# Tuning a two-helix minibinder against HypA

The starting design was an 83-residue minibinder that laid two helices against HypA, a nickel metallochaperone for hydrogenase maturation from an unclassified Nostoc.

Target sequence: MRLVQMRVGEASDVVPDSLEVAFDVAKKGTIAEDAKLQVENVPVVCYCSNCNIEFHPISELNECPECQQAYCEVRQGNEFELAFLEVS

Starting design: MKEELEEALEILKAIGKVFPRMFEVKYDALLSAAEKRAKGDDEKLRKEAKKLYKIFAKGFRRAQENWGRQIEELEEEIEELEQ

Structure prediction before any mutation:
Amino acid sequence: MRLVQMRVGEASDVVPDSLEVAFDVAKKGTIAEDAKLQVENVPVVCYCSNCNIEFHPISELNECPECQQAYCEVRQGNEFELAFLEVS
Amino acid sequence: MKEELEEALEILKAIGKVFPRMFEVKYDALLSAAEKRAKGDDEKLRKEAKKLYKIFAKGFRRAQENWGRQIEELEEEIEELEQ
């Protein structure tokens, strides 16, 4: 294994450094010891049905910047997924 | 090639153990935000916390299910190589 690419959403509370530490620990002493981890941070995108707009929220309440409606739908930013795996 | 995929599978499983901690930390933050919005009203606090929990838990569950599916797909690929 040479490369792991992941997509990790900013709405998760995963600190990228913590993920890299877990990766380094898990690969130590294996045939994948020289493997690299690449983490793409995926920004939070919300949708307001009242205004029919997408926006980047500035708080955990996901308030629409136009009408201040709270708890708008999260359309992007919860990812924790393997995007690409290169084994040789 | 199978050996490399098996090592990849174990490394990916180890990374996935981050999920339970992610949920705990995020829920604490959501509860704190709900407390501010409730202004000391216990019933309002419960209502606000329930709304924030639904938003976060839905996304977290979807991500957790997707990661599990990707792990299963890799396990299936490894099993096919055992032929």
């Amino acid at each position: 294994m040479r490369l792991v690419q992941m997509r990790v959403g900013e709405a998760s509370d995963v600190v990228p450094d913590s993920l890299e530490v877990a990766f380094d620990v898990a690969k130590k002493g294996t045939i994948a010891e020289d493997a690299k981890l690449q983490v793409e941070n995926v920004p939070v995108v919300c949708y307001c049905s009242n205004c029919n707009i997408e926006f980047h929220p500035i708080s955990e309440l996901n308030e629409c910047p136009e009408c201040q409606q709270a708890y708008c739908e999260v359309r992007q930013g919860n990812e924790f997924e393997l995007a690409f795996l290169e084994v040789s | 090639m199978k050996e490399e995929l098996e090592e990849a599978l174990e490394i990916l499983k180890a990374i996935g153990k981050v999920f339970p901690r992610m949920f705990e930390v995020k829920y604490d933050a959501l509860l704190s935000a709900a407390e501010k919005r409730a202004k000391g009203d216990d019933e309002k606090l419960r209502k606000e916390a329930k709304k924030l929990y639904k938003i976060f838990a839905k996304g977290f569950r979807r991500a957790q299910e997707n990661w599990g599916r990707q792990i299963e797909e890799l396990e299936e690929e490894i099993e096919e190589l055992e032929q």

The binder's first helix set Ala8, Ile11, Leu12, Ile15 and Phe19 against a hydrophobic surface that included the target's Leu19, Phe23, Phe80 and Leu82. On the second helix, Trp67 met the same surface, while Glu48, Lys51, Leu52 and Ile55 gathered around the target's Tyr71.

Every verdict on binding here came from a prediction, and the structures too were computed rather than measured. Each mutant was made from the running best, initially the starting design.

## 1. Positions 7, 11 and 22

This mutant changed glutamate 7 to aspartate, isoleucine 11 to glutamate and methionine 22 to phenylalanine. Predicted affinity went down sharply, and the binder could not be placed reliably. Ile11 had rested among the target's Met1, Phe23, Ala26 and Lys27. A charge in that largely nonpolar patch was a plausible culprit, though the other substitutions may have contributed.

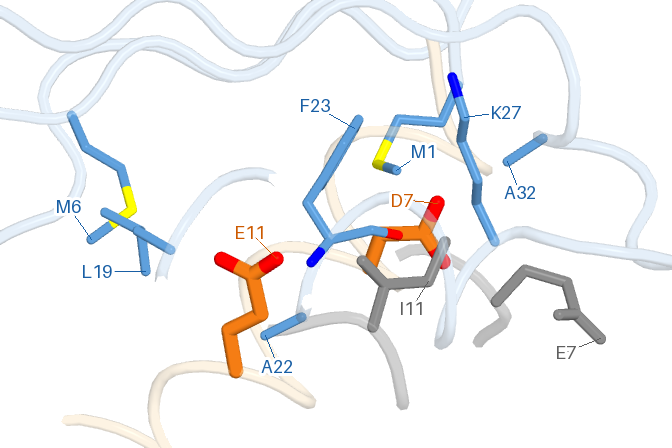
Isoleucine 11 to glutamate and glutamate 7 to aspartate, overlaid on the earlier pose, with old side chains gray, new ones orange and target residues, including Met1, Phe23 and Lys27, blue. Each close-up shows one of several predicted models, with close polar atoms joined by dashes; some don't hold up in repeat predictions, and the text doesn't count them.

## 2. Position 22

Changing methionine 22 to glutamine appeared beneficial to predicted binding, and this mutant became the running best. Methionine had touched the target's Val14, whereas glutamine found no consistent partner, so the contacts did not explain the gain.

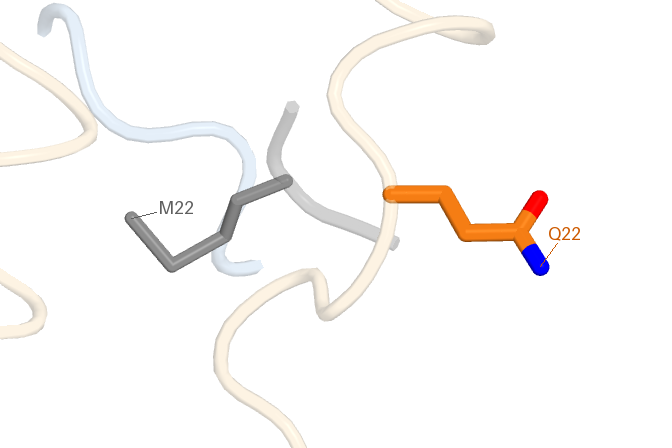
Methionine 22 to glutamine, with the old binder overlaid on the new pose and no target residue close enough to draw.

## 3. Position 59

By the model's reckoning, the glycine 59 to arginine mutant was a weaker binder than the running best. Glycine had only grazed the target's Asn78, while arginine hydrogen-bonded to it and to the backbone of target Ala11. The new bonds may not have repaid the cost of fitting in a side chain.

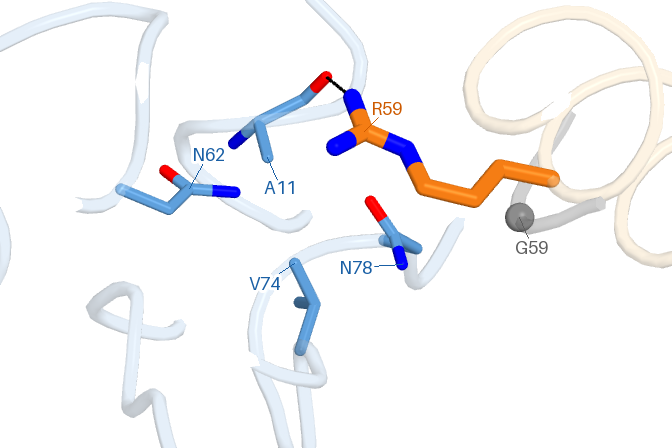
Glycine 59 to arginine, near the target's Ala11, Asn62, Val74 and Asn78.

## 4. Position 48

The glutamate 48 to histidine mutant was expected to bind about as well as the running best, and was not kept. Both side chains lay against the target's Tyr71 and hydrogen-bonded to it, suggesting that this contact did not need a negative charge.

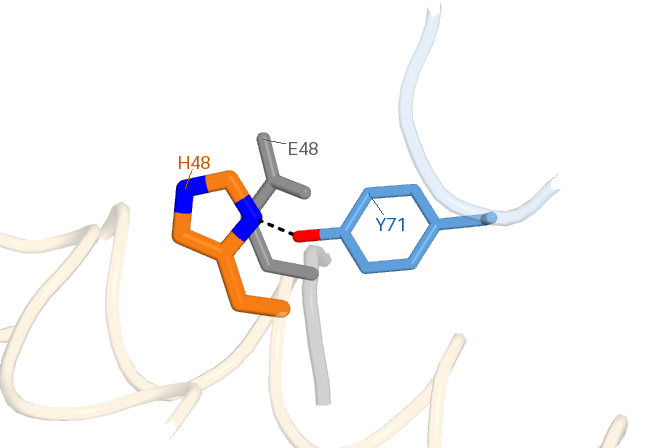
Glutamate 48 to histidine, beside the target's Tyr71.

## 5. Position 52

Changing leucine 52 to alanine was predicted to leave affinity roughly intact. Alanine still reached the target's Tyr71 but no longer its Leu61, a contact that apparently mattered little. The running best kept its leucine.

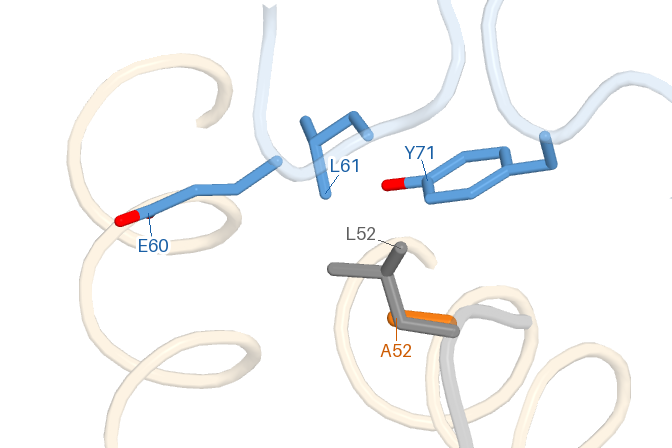
Leucine 52 to alanine, with the target's Glu60, Leu61 and Tyr71.

## 6. Positions 15, 19 and 56

This mutant changed isoleucine 15 to phenylalanine, phenylalanine 19 to histidine and phenylalanine 56 to arginine. Against the running best it won on predicted affinity, and all three substitutions were carried forward.

Phe15 kept isoleucine's contacts with the target's Leu19, Ala22 and Phe23 and extended to Met6 and Leu37, apparently filling the hydrophobic pocket more fully. His19 stayed against target Phe80, touched Val14 and hydrogen-bonded to the backbone of Ser12.

Phe56 had hardly engaged the target. Arg56 formed salt bridges with its acidic Asp13 and Glu60, plus a hydrogen bond to its Ala11 backbone. Each substitution made chemical sense, but their shares of the gain could not be separated.

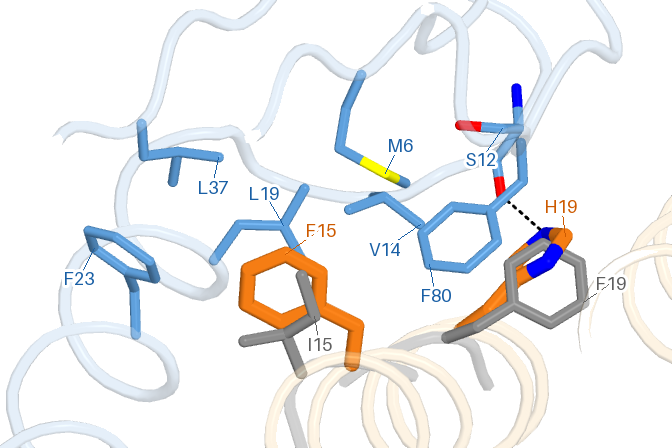
Isoleucine 15 to phenylalanine and phenylalanine 19 to histidine, among the target's Met6, Ser12, Leu19, Phe23, Leu37 and Phe80.

## 7. Positions 1, 7 and 63

With methionine 1 changed to leucine, glutamate 7 to glutamine and alanine 63 to phenylalanine, predicted affinity fell steeply. Leu1 and Phe63 settled against the target's Val87 and Phe80 respectively, but Gln7 lacked glutamate's hydrogen bond to target Thr30. The binder's Leu5, Ala8 and Ile11 also lost contacts, hinting that the combination had shifted the first helix.

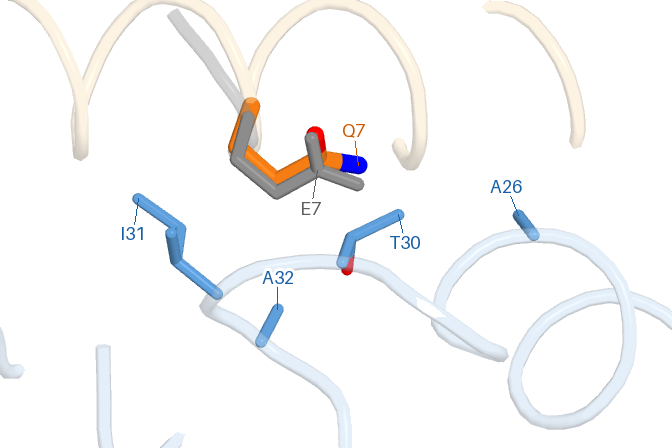
Glutamate 7 to glutamine, near the target's Ala26, Thr30, Ile31 and Ala32.

## 8. Position 15

Changing phenylalanine 15 to aspartate appeared severely detrimental to predicted binding, and no dependable bound structure emerged. The ring had been surrounded by the target's nonpolar side chains. A short, charged aspartate would probably leave that pocket unfilled and be costly to pull out of water.

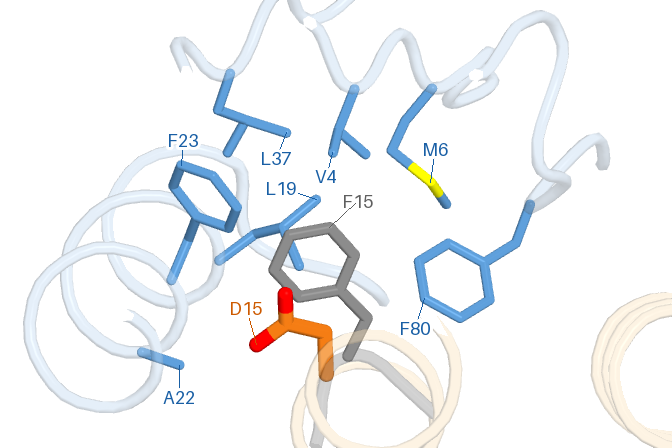
Phenylalanine 15 to aspartate, with the target's Met6, Leu19, Ala22, Phe23 and Leu37.

## 9. Positions 7, 30 and 59

This mutant changed glutamate 7 to leucine, leucine 30 to phenylalanine and glycine 59 to arginine. The model judged it a weaker binder than the running best. Leu7 gave up the hydrogen bond to target Thr30, and Phe30, like leucine, only brushed target Glu60.

Arg59 again bonded to the target's Asn78, but the binder's Arg56 and Asn66 lost their hydrogen bonds to target Ala11 and Glu81. Having lowered predicted affinity alone, Arg59 was a likely contributor.

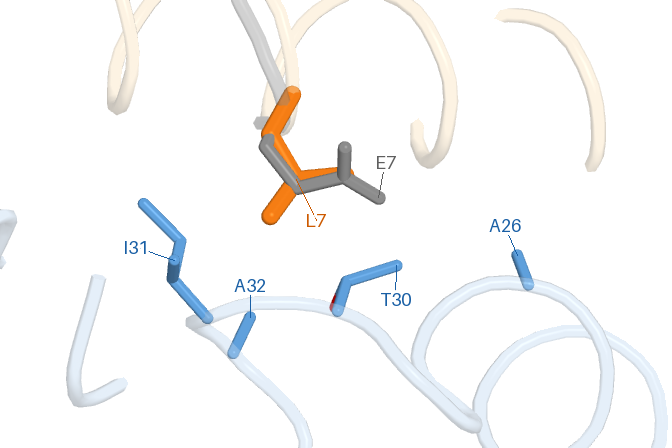
Glutamate 7 to leucine, near the target's Ala26, Thr30, Ile31 and Ala32.

## 10. Position 59

The glycine 59 to serine mutant was expected to bind less tightly than the running best. Serine hydrogen-bonded to the target's Asn78, while the binder's Arg56 and Asn66 lost the same bonds as in mutant 9. Since a small side chain and a large one both fared poorly, the helix may have sat best with none here.

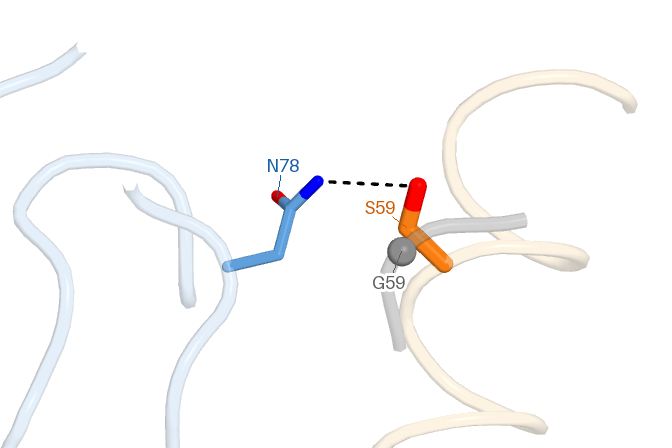
Glycine 59 to serine, beside the target's Asn78.

## 11. Positions 18, 19 and 74

Changing valine 18 to isoleucine, histidine 19 to serine and leucine 74 to aspartate was predicted to lower affinity greatly, and left the binder's placement uncertain. Val18 had touched the target's Leu19, and His19 its Ser12, Val14 and Phe80, a span that serine was probably too small to cover. Leu74 had no regular target partner, but aspartate there could have destabilized the binder's own helix.

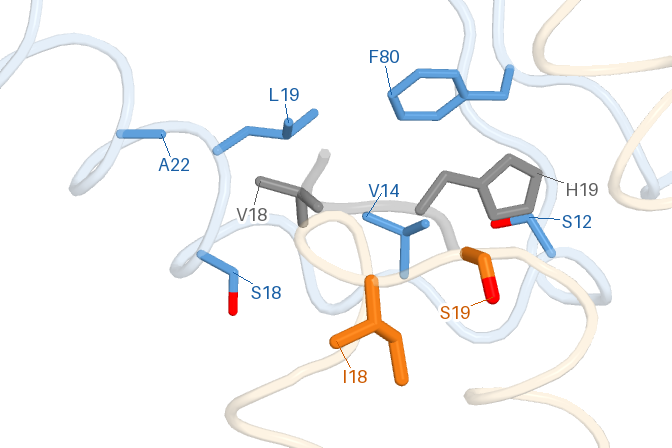
Histidine 19 to serine and valine 18 to isoleucine, overlaid on the earlier pose near the target's Ser12, Val14, Leu19 and Phe80.

## 12. Position 11

Against the running best, the isoleucine 11 to valine mutant lost on predicted affinity. Valine still met the target's Met1 and Ala26 but, one carbon smaller, fell short of its Phe23. A new hydrogen bond from binder Tyr27 to target Asp13 apparently did not make up for the looser packing.

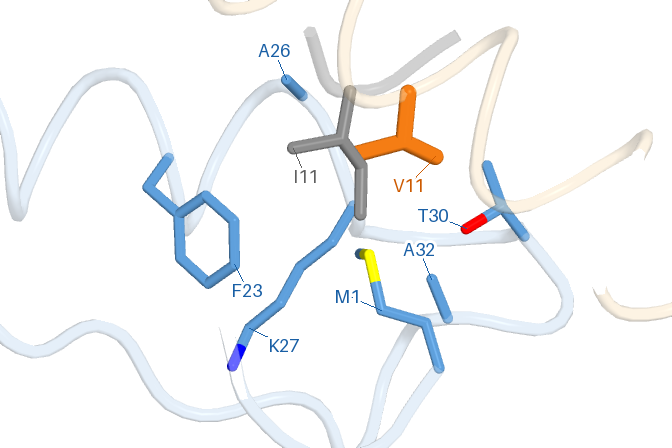
Isoleucine 11 to valine, among the target's Met1, Phe23, Ala26 and Lys27.

## 13. Position 3

Predicted affinity for the glutamate 3 to valine mutant stayed about the same, and it was not kept. Valine rested on the target's Ile31, which glutamate had only skimmed, but extra packing at this edge seemed to count for little.

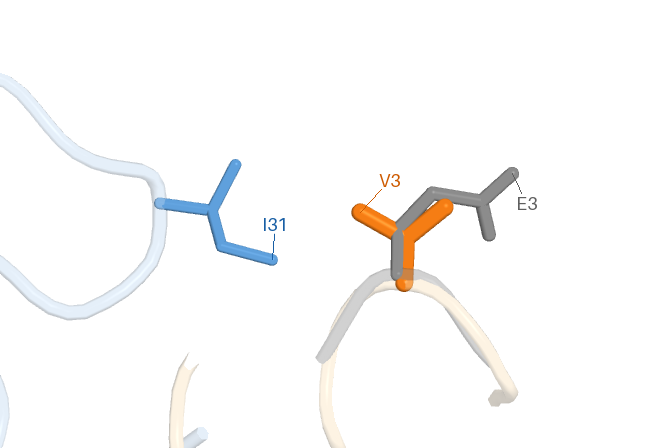
Glutamate 3 to valine, beside the target's Ile31.

## 14. Positions 19, 59 and 67

Together, histidine 19 to phenylalanine, glycine 59 to glutamine and tryptophan 67 to phenylalanine appeared detrimental to predicted binding. Phe19 kept histidine's packing without its hydrogen bond to target Ser12, and Gln59 leaned on target Asn78. The smaller ring at 67 held the target's Met6 and Phe80 but let go of Glu81 and Leu82. Contacts along the first helix also thinned, and no single substitution could be blamed.

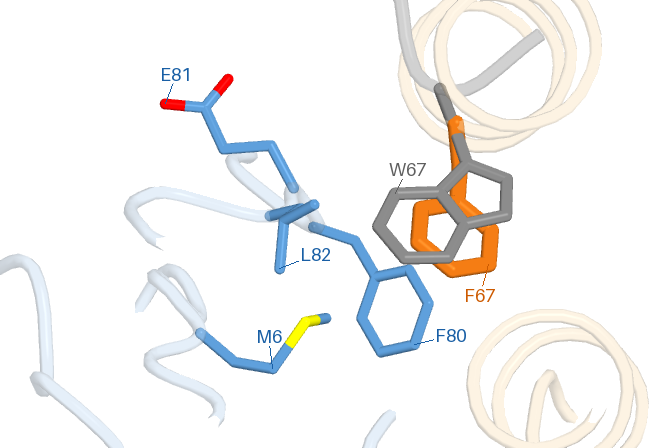
Tryptophan 67 to phenylalanine, with the target's Met6, Phe80, Glu81 and Leu82.

## 15. Position 23

By the model's reckoning, changing the binder's phenylalanine 23 to histidine made a stronger binder, which became the running best. Phenylalanine had scarcely reached the target's Asp13, whereas histidine hydrogen-bonded to it. A polar ring probably suited this acidic neighbor better, even though binder Arg56 lost its bond to target Ala11 and binder Gln70 its contact with target Glu81.

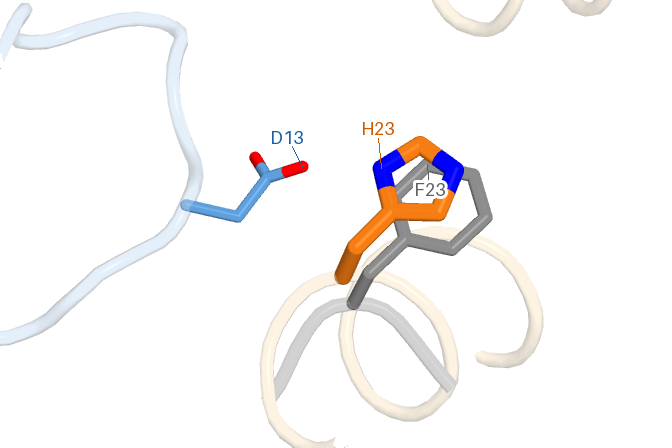
The binder's phenylalanine 23 to histidine, beside the target's Asp13.

## 16. Positions 26, 48 and 67

This mutant changed lysine 26 to arginine, glutamate 48 to histidine and tryptophan 67 to phenylalanine. It was expected to bind far less tightly than the running best. Arg26 kept the salt bridge to target Glu60 and added another to Asp13, and His48, neutral when tried alone, still bonded to target Tyr71.

Phe67 again lost the target's Glu81 and Leu82. That made the smaller ring a reasonable suspect, although it was never tested by itself.

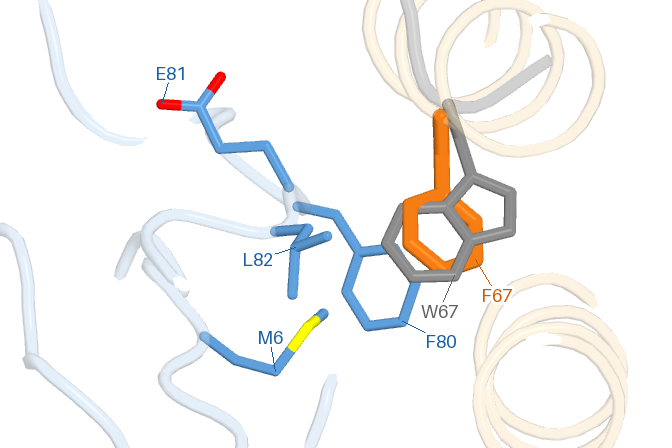
Tryptophan 67 to phenylalanine, near the target's Met6, Phe80, Glu81 and Leu82.

## 17. Position 19

Changing histidine 19 to tyrosine was predicted to lower affinity. Tyrosine still lay against the target's Val14 and Phe80 but made no hydrogen bond to its Ser12 backbone. The binder's Gln22, which by now had found target Val14 and Val15, lost hold of both, so the larger ring may have disturbed the fit along this loop.

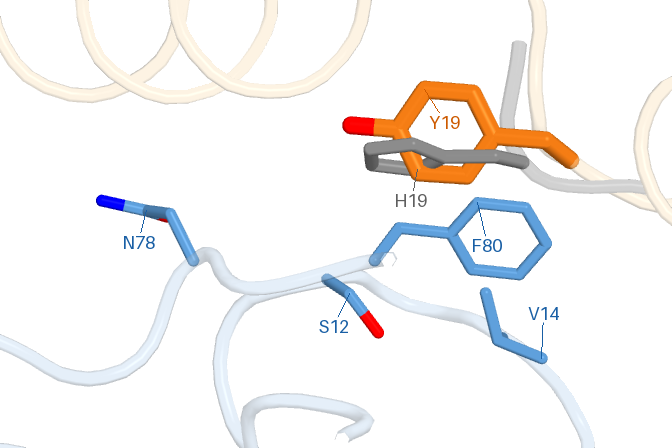
Histidine 19 to tyrosine, with the target's Ser12, Val14, Asn78 and Phe80.

## What HypA wants from a binder

The best design overall was mutant 15, predicted to bind far better than the start. It carried five new residues: Phe15, His19, Gln22, His23 and Arg56.

Final design: MKEELEEALEILKAFGKVHPRQHEVKYDALLSAAEKRAKGDDEKLRKEAKKLYKIRAKGFRRAQENWGRQIEELEEEIEELEQ

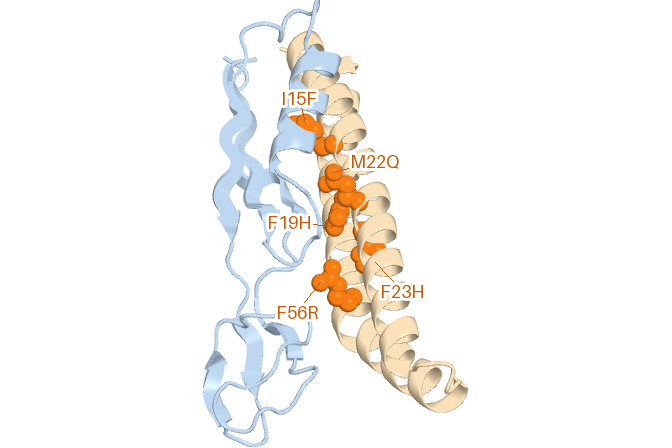
The final complex, with the target pale blue, the binder pale orange and side chains that differ from the start as orange spheres.

The predictions favored large hydrophobic side chains at the center of the interface: Ile11 reaching the target's Phe23, Phe15 filling the pocket by its Met6 and Leu37, and probably Trp67 spanning its Phe80 to Leu82.

Along the target's loop from Ser12 to Val15, they favored polar partners. In the final model, the binder's His19 and Gln22 hydrogen-bonded to the loop's backbone, while His23 and Arg56 engaged target Asp13. Nearby, binder Lys26 paired with target Glu60. Positions 3, 48 and 52 each tolerated the substitution tried there.

The predictions argued against acidic or smaller residues in the hydrophobic center, against replacing His19 with a side chain that missed its backbone bond, and against replacing Gly59, even when doing so added hydrogen bonds.